Mutating an antibody Fv against a Chloroflexota archease domain

The target is an archease domain-containing protein from Chloroflexota, possibly a single domain of it.

Target sequence: MGYKEIEHTADWALHVWAPDLPELLSEAARGMNALAGVKLDATKPASHRIQLTAPDGESLLVAFLSELLYLSEQENLAFDSFDLTIDADAQDGLRLDGVLHGASIAAMSKAIKAVTFHNLHIQKTPDGLEATVVFDV

Starting Fv sequence: VH: QVQLVQSGAEVKKPGSSVKVSCKASGGTLDDLSVSWVRQAPGQGLEWMGGIIHYYVITNYAQKFQGRVTITADESSAYMELSSLRSEDTAVYYCATNMHFLNIGLLAYWGQGTLVTVSS VL: DIQMTQSPSTLSASVGDRVTITCRASQNISSALAWYQQKPGKAPNLLIYKASTLQTGVPSRFSGSGSGTEFTLTISSLQPDDLATYYCQQTYNKATFGQGTKVEVK

Folding the sequences together gives this model.
Amino acid sequence: MGYKEIEHTADWALHVWAPDLPELLSEAARGMNALAGVKLDATKPASHRIQLTAPDGESLLVAFLSELLYLSEQENLAFDSFDLTIDADAQDGLRLDGVLHGASIAAMSKAIKAVTFHNLHIQKTPDGLEATVVFDV
Amino acid sequence: QVQLVQSGAEVKKPGSSVKVSCKASGGTLDDLSVSWVRQAPGQGLEWMGGIIHYYVITNYAQKFQGRVTITADESSAYMELSSLRSEDTAVYYCATNMHFLNIGLLAYWGQGTLVTVSS
Amino acid sequence: DIQMTQSPSTLSASVGDRVTITCRASQNISSALAWYQQKPGKAPNLLIYKASTLQTGVPSRFSGSGSGTEFTLTISSLQPDDLATYYCQQTYNKATFGQGTKVEVK
Repeated sequence: MGYKEIEHTADWALHVWAPDLPELLSEAARGMNALAGVKLDATKPASHRIQLTAPDGESLLVAFLSELLYLSEQENLAFDSFDLTIDADAQDGLRLDGVLHGASIAAMSKAIKAVTFHNLHIQKTPDGLEATVVFDV
Repeated sequence: QVQLVQSGAEVKKPGSSVKVSCKASGGTLDDLSVSWVRQAPGQGLEWMGGIIHYYVITNYAQKFQGRVTITADESSAYMELSSLRSEDTAVYYCATNMHFLNIGLLAYWGQGTLVTVSS
Repeated sequence: DIQMTQSPSTLSASVGDRVTITCRASQNISSALAWYQQKPGKAPNLLIYKASTLQTGVPSRFSGSGSGTEFTLTISSLQPDDLATYYCQQTYNKATFGQGTKVEVK
């Protein structure tokens, strides 16, 4: 698993890979923090419970990262450790339940306005899943 | 219509593990999810867990968490149950749903695999 | 995990009777409820899903109703072929079966 910034585009694109969907979301969140230059204040730890639903994996990824952006903007919180469970929704979709672990933001060098669906596809690979996420800045 | 064919009956000793396979014919598991359900002699149905292969999502019933591992490849799903006890003697079914994102709705069932755990 | 409780555990009825089996969930599961029929030595057969939708090939004498926490399977006129054990199953989160209802001849 891992992530990297896309070298030949602006600092607003991220390639991520992981063995399963919960870890893909976790790595995408860590990559988003790195892209924004987030530094956590270890003296102000926080945890946050999250519940989301989405019709497919791509929509769930966007909803998850968008919720994290919301928490950074409204609560000055960012998260680097994730306890996530994803299950099938009875209405033919996906449901995420999780606990986010992090802290107050001490510094941030770039603002991300939104997570986009631009060319977003979660692709199955021999070792798991991968995706490229484009952010609006 | 998908057909599910399971591996044959097994006799196991307490403390060992069993791995039951379930092969999909007429399709791939990329379009399906698979659940494992067991039934002890004279008892009801017990959902053990399931997998959505495309997103690599697995879920287990709390009772089996830590003892069961469900995996899949393009053509087959597998259920491994460890630390076997005599009360694990049962028929183990694989089953799949009408829609790959709903692992609980079990429209198509395998023939069942008897696992007997005895000293 | 969500618990499913069926009643009755055993039901005796005559051919032609109206049969009603109920199922209660430990929490709201919306309409995410399925019913299965199982005859001895056979895998279960799906009868009803989404609480009230009949699976293809299931006779119209079977019907399902309910939402939230209370659900009912009804057989309008019991036939000899309907003597079996019936299970409800929630499909809301980590699928869970009820304990079953055995339908016997009176």

The site includes the target's strand-loop-strand stretch from Ile86 to Arg95, the helical residues Leu21, Gly57 and Glu58, and loops carrying Asp20, Ile122, Lys124 and Leu129. Numbering runs sequentially along each chain. All structures and binding effects here are predictions from modelled interfaces, not measurements. Each design is compared with the parent sequence, the best one so far.

Design 1 combines heavy-chain p.Val56Ile and p.Ile57Val in CDR-H2, and predicted binding is stronger. Ile56 keeps valine's contact with target Asp20 and also reaches Gly128 and Leu129, while the smaller Val57 still rests against target Leu21 and Ile86. Heavy-chain His53 stops packing against target Lys124. The longer reach at 56 plausibly explains the gain, though neither mutation is tested alone. Both enter the parent sequence.

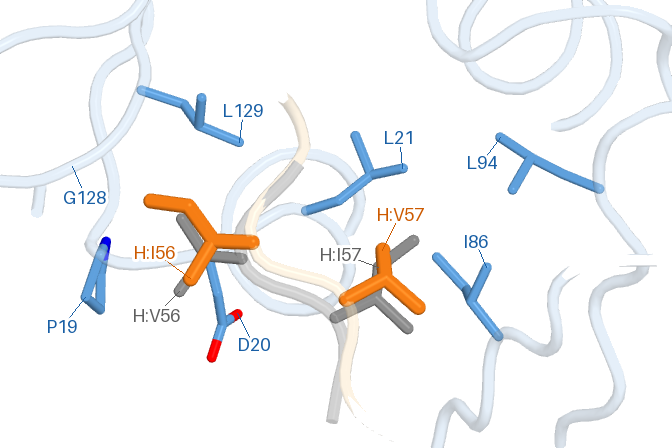
Heavy-chain p.Val56Ile and p.Ile57Val, with old side chains in gray, new ones in orange, and target residues including Asp20, Leu21, Ile86 and Leu129 in blue. Here and below, any dashes link polar atoms that lie close in one sampled model; the text goes by what most predictions agree on, which may be fewer bonds.

Design 2, heavy-chain p.Asn59Lys in CDR-H2 with p.Leu101Phe in CDR-H3, ranks far worse. In the parent sequence, Asn59 hydrogen-bonds to target Asp87 and the Ile86 backbone, and Leu101 lies against target Gly93. Either larger replacement might crowd the interface, but the complex is too uncertain to show this.

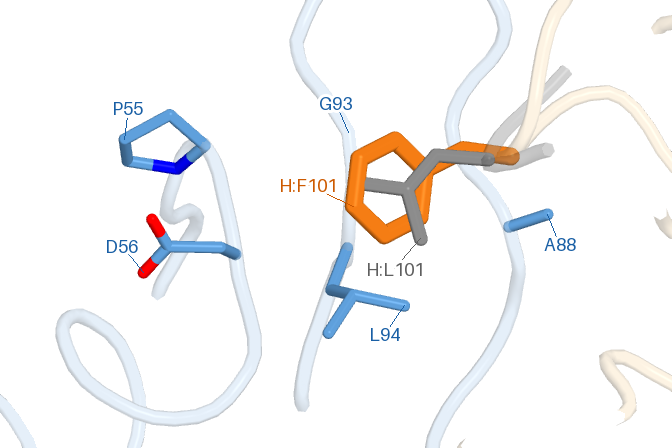
Heavy-chain p.Leu101Phe near target Pro55, Asp56, Gly93 and Leu94.

Design 3 makes heavy-chain p.Tyr55Asp in CDR-H2 and p.Gly104Asn in CDR-H3, and predicted binding is greatly reduced. Tyr55 nestles among target Leu21, Gly57, Leu94 and Ile122, with hydrogen bonds to Glu58 and the backbones of Leu21 and Gly57. Heavy-chain Gly104 has no consistent contact. The variant cannot be placed reliably, but a short, charged aspartate seems ill suited to a largely nonpolar pocket beside a glutamate.

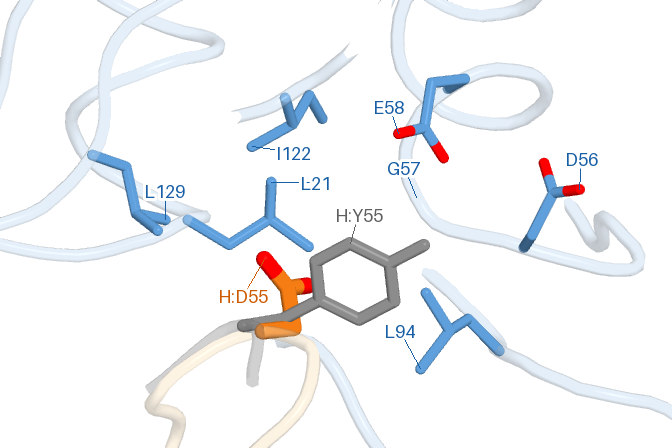
Heavy-chain p.Tyr55Asp laid onto the parent pose, with target Leu21, Gly57, Glu58 and Leu94.

Design 4 pairs heavy-chain p.Tyr55Asp with light-chain p.Ser30Ala in CDR-L1 and is predicted to bind far more weakly. Ser30 only grazes target Gln91 in the parent sequence. Again no dependable pose emerges, and suspicion falls on the shared loss of tyrosine.

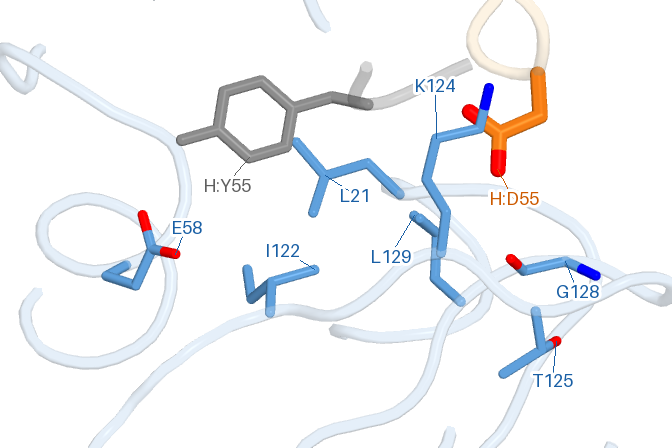
Heavy-chain p.Tyr55Asp overlaid on the parent pose, with target Leu21, Glu58, Ile122 and Lys124.

Design 5 carries light-chain p.Thr91Ser and p.Tyr92Phe in CDR-L3, and predicted binding is essentially unchanged. Either residue at 91 just brushes the target around Ala90. Position 92 gives up a backbone hydrogen bond to target Arg95 for faint contacts with Ala88, Ala90 and Arg95, suggesting that this bond matters little. Neither mutation is kept.

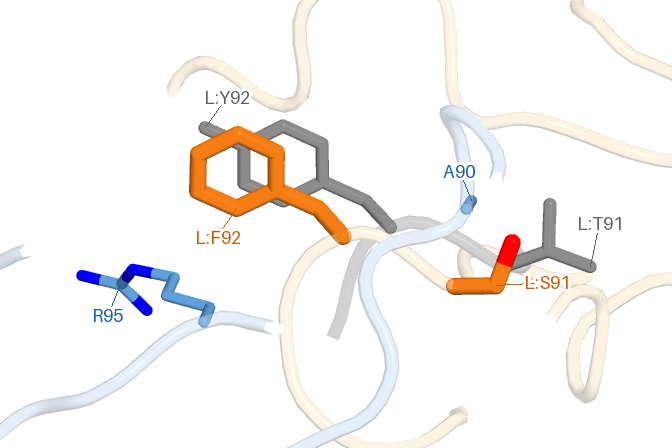
Light-chain p.Thr91Ser and p.Tyr92Phe beside target Ala90 and Arg95.

Design 6, heavy-chain p.Tyr55Asn alone, is predicted to destabilize the complex severely. No clear binding arrangement remains, and here the loss belongs to position 55. Since asparagine is neutral, charge alone is unlikely to explain the aspartate results. Both short side chains probably lack the bulk to pack against target Leu21 and Leu94 and the reach to bond with Glu58.

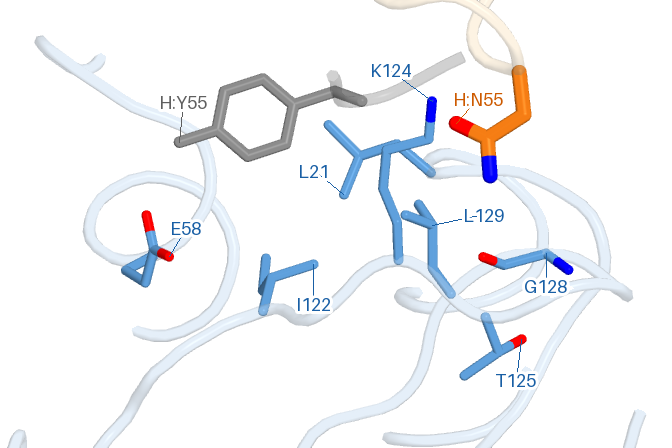
Heavy-chain p.Tyr55Asn laid onto the parent pose, with target Leu21, Glu58, Ile122 and Leu129.

Design 7 joins heavy-chain p.Asn102Phe in CDR-H3 to light-chain p.Asn93Gln in CDR-L3 and ranks about the same. Where Asn102 skims target Ala90, phenylalanine packs against Asp89 and Ala90, and heavy-chain Leu101 gains contact with target Leu94. Light-chain Gln93, however, loses asparagine's hydrogen bond to target Arg95. The effects may cancel or may each be small, and the parent sequence stays.

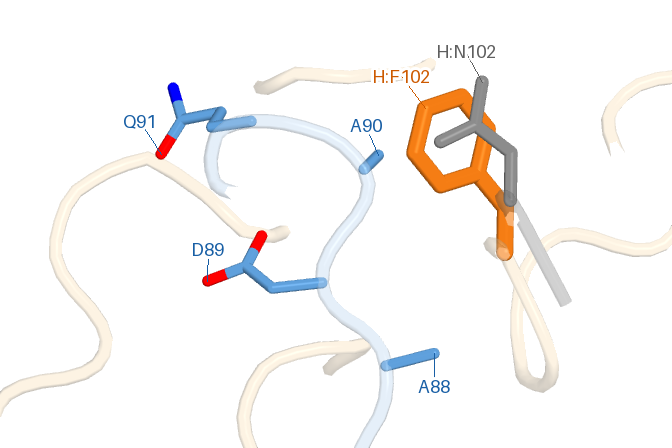
Heavy-chain p.Asn102Phe alongside target Ala88, Asp89, Ala90 and Gln91.

In design 8, with heavy-chain p.Tyr55Phe and light-chain p.Tyr92Phe, predicted binding is much weaker. The new contacts are uncertain. The light-chain mutation is tolerated in design 5, which points to heavy-chain position 55. Phenylalanine keeps the ring but lacks the hydroxyl that presumably bonds to target Gly57 and Glu58.

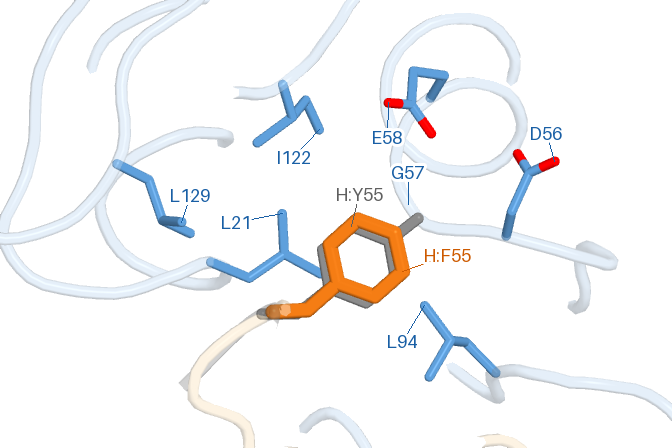
Heavy-chain p.Tyr55Phe among target Leu21, Gly57, Glu58 and Leu94.

Design 9 combines heavy-chain p.Tyr55Phe with light-chain p.Ser31Tyr in CDR-L1 and ranks far worse. Ser31 scarcely meets target Gln91 beforehand, and the variant has no trustworthy pose. Added light-chain bulk could contribute, but the missing hydroxyl at 55 would explain both phenylalanine designs.

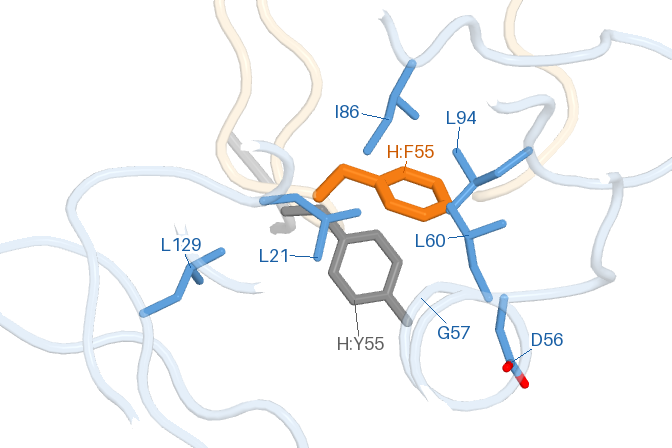
Heavy-chain p.Tyr55Phe overlaid on the parent pose, with target Leu21, Gly57, Leu60 and Leu94.

Design 10, light-chain p.Lys94His in CDR-L3, leaves predicted binding about level. Both side chains make only glancing contact with target Asp87, so lysine's charge appears to add little. Heavy-chain Leu101 picks up target Leu94 without evident benefit, and the mutation is not carried forward.

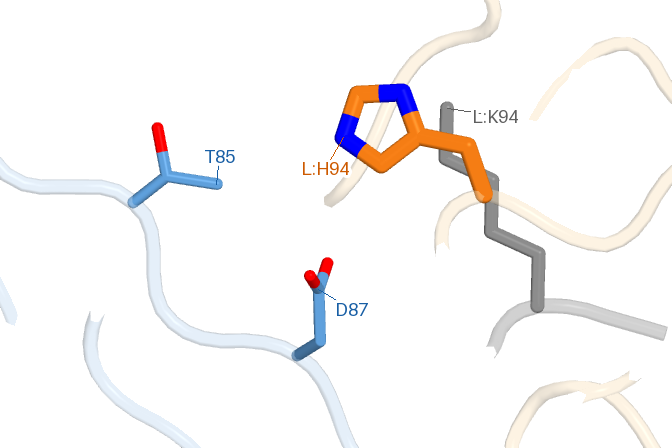
Light-chain p.Lys94His near target Thr85 and Asp87.

Design 11 introduces heavy-chain p.Tyr55Ile and, in CDR-H3, p.Ile103Leu, and predicted binding is sharply reduced. Ile103 sits against target Ala88 in the parent sequence, but neither replacement can be located with confidence. Isoleucine at 55 offers neither ring nor hydroxyl, making it the likelier cause.

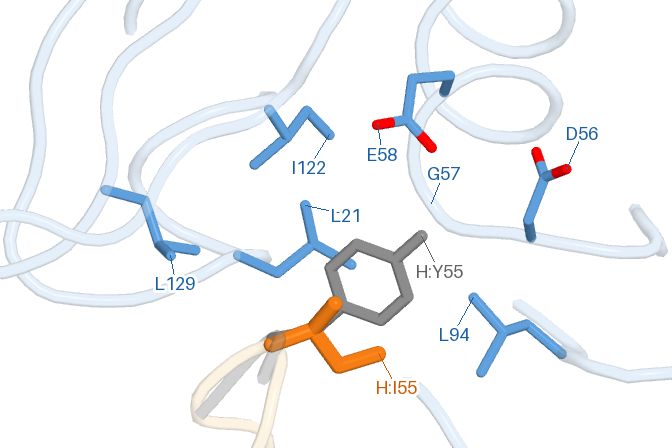
Heavy-chain p.Tyr55Ile with target Leu21, Glu58, Leu94 and Ile122.

Design 12 is heavy-chain p.Asn102Ser, and predicted binding is effectively unchanged. Serine trades a marginal contact with target Ala90 for a hydrogen bond to Asp92. On a loop, such a bond may do little more than replace bonds to water. The parent sequence is retained.

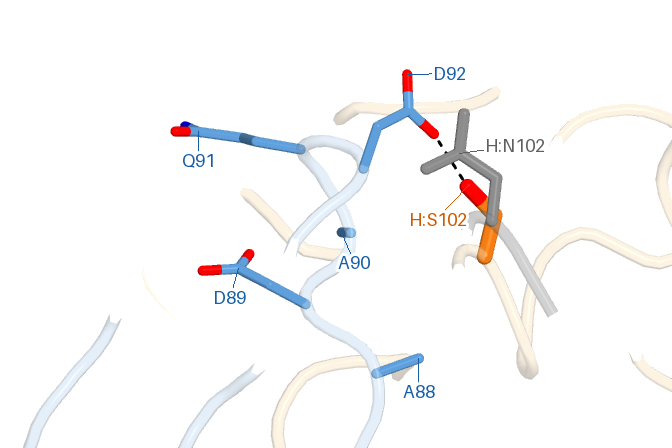
Heavy-chain p.Asn102Ser beside target Ala88 through Asp92.

Design 13, heavy-chain p.Tyr55Leu with light-chain p.Tyr92Arg, is predicted to bind much more weakly. Leu55 still contacts target Leu21, Gly57 and Leu94, but loses Ile122 and all of tyrosine's hydrogen bonds. Light-chain Arg92 keeps the backbone bond to target Arg95 and adds a salt bridge to target Asp92. Nonpolar packing at 55 thus seems insufficient, even with a new charge pair elsewhere.

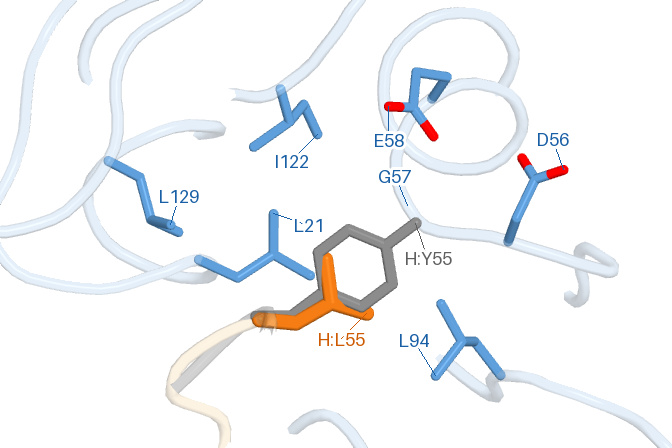
Heavy-chain p.Tyr55Leu among target Leu21, Gly57, Glu58, Leu94 and Ile122.

With heavy-chain p.Ile52Asn in CDR-H2 and p.Ile103Phe, design 14 ranks worse. Both isoleucines press on target Ala88. Phe103 maintains that contact while Asn52 nearly loses it, and light-chain Asn93 gains a hydrogen bond to target Asp87. Poorer nonpolar cover for the alanine is a reasonable explanation, although the mutations are not separated.

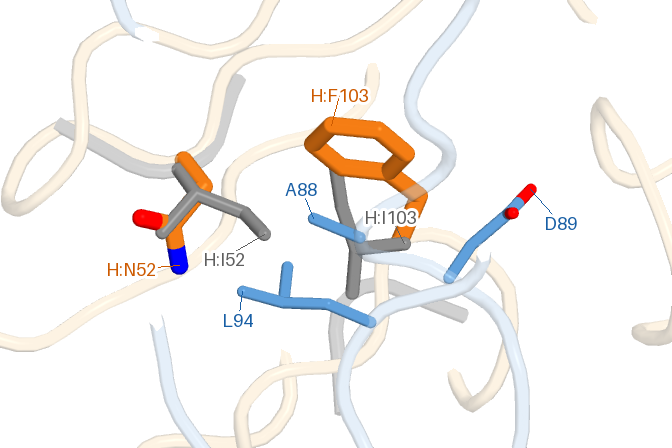
Heavy-chain p.Ile52Asn and p.Ile103Phe around target Ala88, Asp89 and Leu94.

Design 15 makes heavy-chain p.His53Pro in CDR-H2 and p.Gly104Leu, and predicted binding is improved. Pro53 uses its backbone to hydrogen-bond with target Lys124, formerly histidine's partner. Leu104 reaches target Ala88, where glycine has no side chain to offer, and heavy-chain Tyr55 gains packing against target Glu58. Proline may steady its loop and leucine may fill a gap, but their shares are unknown. Both join the parent sequence.

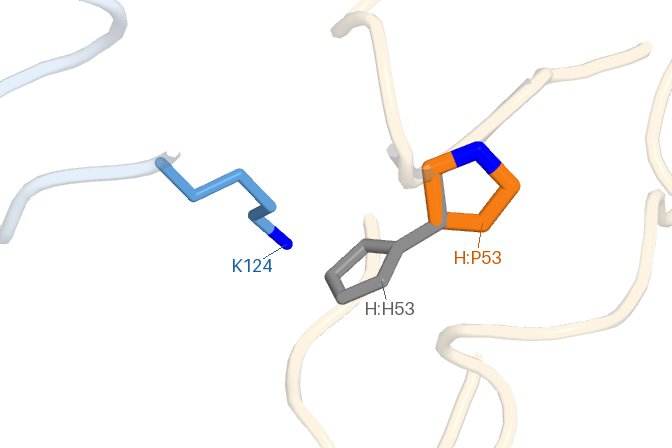
Heavy-chain p.His53Pro next to target Lys124.

Design 16, heavy-chain p.Asn59Val, is predicted to bind more tightly. Valine keeps the packing against target Asp87 but gives up hydrogen bonds to that residue and the Ile86 and Ala88 backbones. A salt bridge from heavy-chain Asp30 to target Lys124 also disappears. These contacts do not explain the gain, though valine may cost less to bury than a polar amide. The mutation is kept.

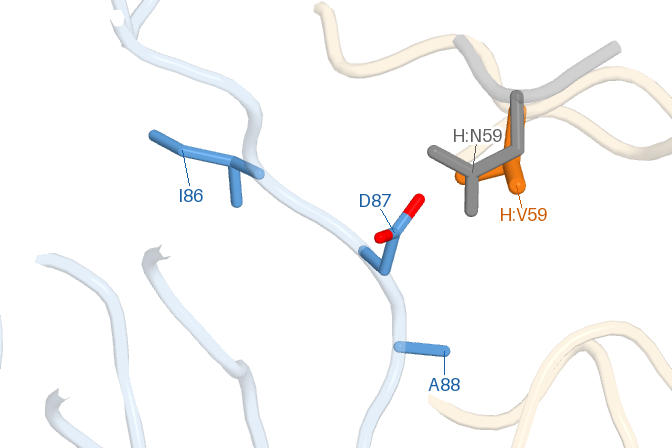
Heavy-chain p.Asn59Val against target Ile86, Asp87 and Ala88.

Design 16 is the best overall and ranks far better than the start, with a confidently modelled interface. It carries heavy-chain p.His53Pro, p.Val56Ile, p.Ile57Val, p.Asn59Val and p.Gly104Leu, with the light chain unaltered.

Final sequence: VH: QVQLVQSGAEVKKPGSSVKVSCKASGGTLDDLSVSWVRQAPGQGLEWMGGIIPYYIVTVYAQKFQGRVTITADESSAYMELSSLRSEDTAVYYCATNMHFLNILLLAYWGQGTLVTVSS VL: DIQMTQSPSTLSASVGDRVTITCRASQNISSALAWYQQKPGKAPNLLIYKASTLQTGVPSRFSGSGSGTEFTLTISSLQPDDLATYYCQQTYNKATFGQGTKVEVK

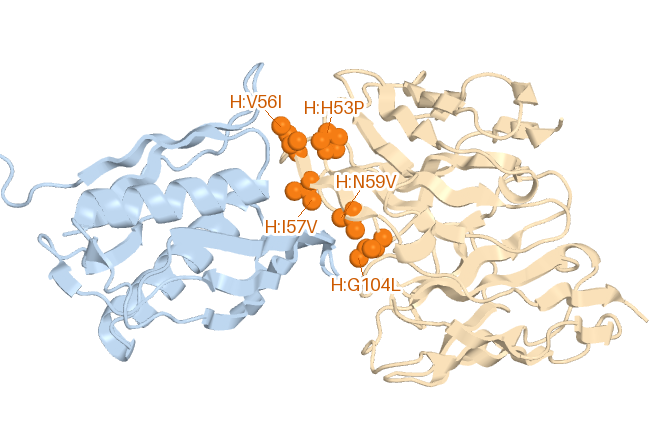
The whole final complex, with the target in pale blue, the binder in pale orange and the mutated side chains as orange spheres.

The predictions favor an interface carried by CDR-H2 and CDR-H3. Its clearest requirement is heavy-chain Tyr55, which combines ring packing against target Leu21, Leu94 and Ile122 with hydrogen bonds to Gly57 and Glu58. Around it they favor aliphatic heavy-chain residues: Ile56 on target Asp20, Gly128 and Leu129, Val57 on target Leu21 and Ile86, Val59 on target Asp87, Leu101 along target Asp92 to Leu94, and Ile103 and Leu104 over target Ala88. Target Lys124 is met by the heavy-chain Pro53 backbone and a salt bridge from heavy-chain Asp31. Among the retained mutations, only p.Asn59Val is tested alone.

The mutations tried at heavy-chain 102 and in CDR-L3 bring no predicted gain. The predictions argue most strongly against replacing heavy-chain Tyr55, even with phenylalanine, and also disfavor the heavy-chain pairs Lys59 with Phe101 and Asn52 with Phe103.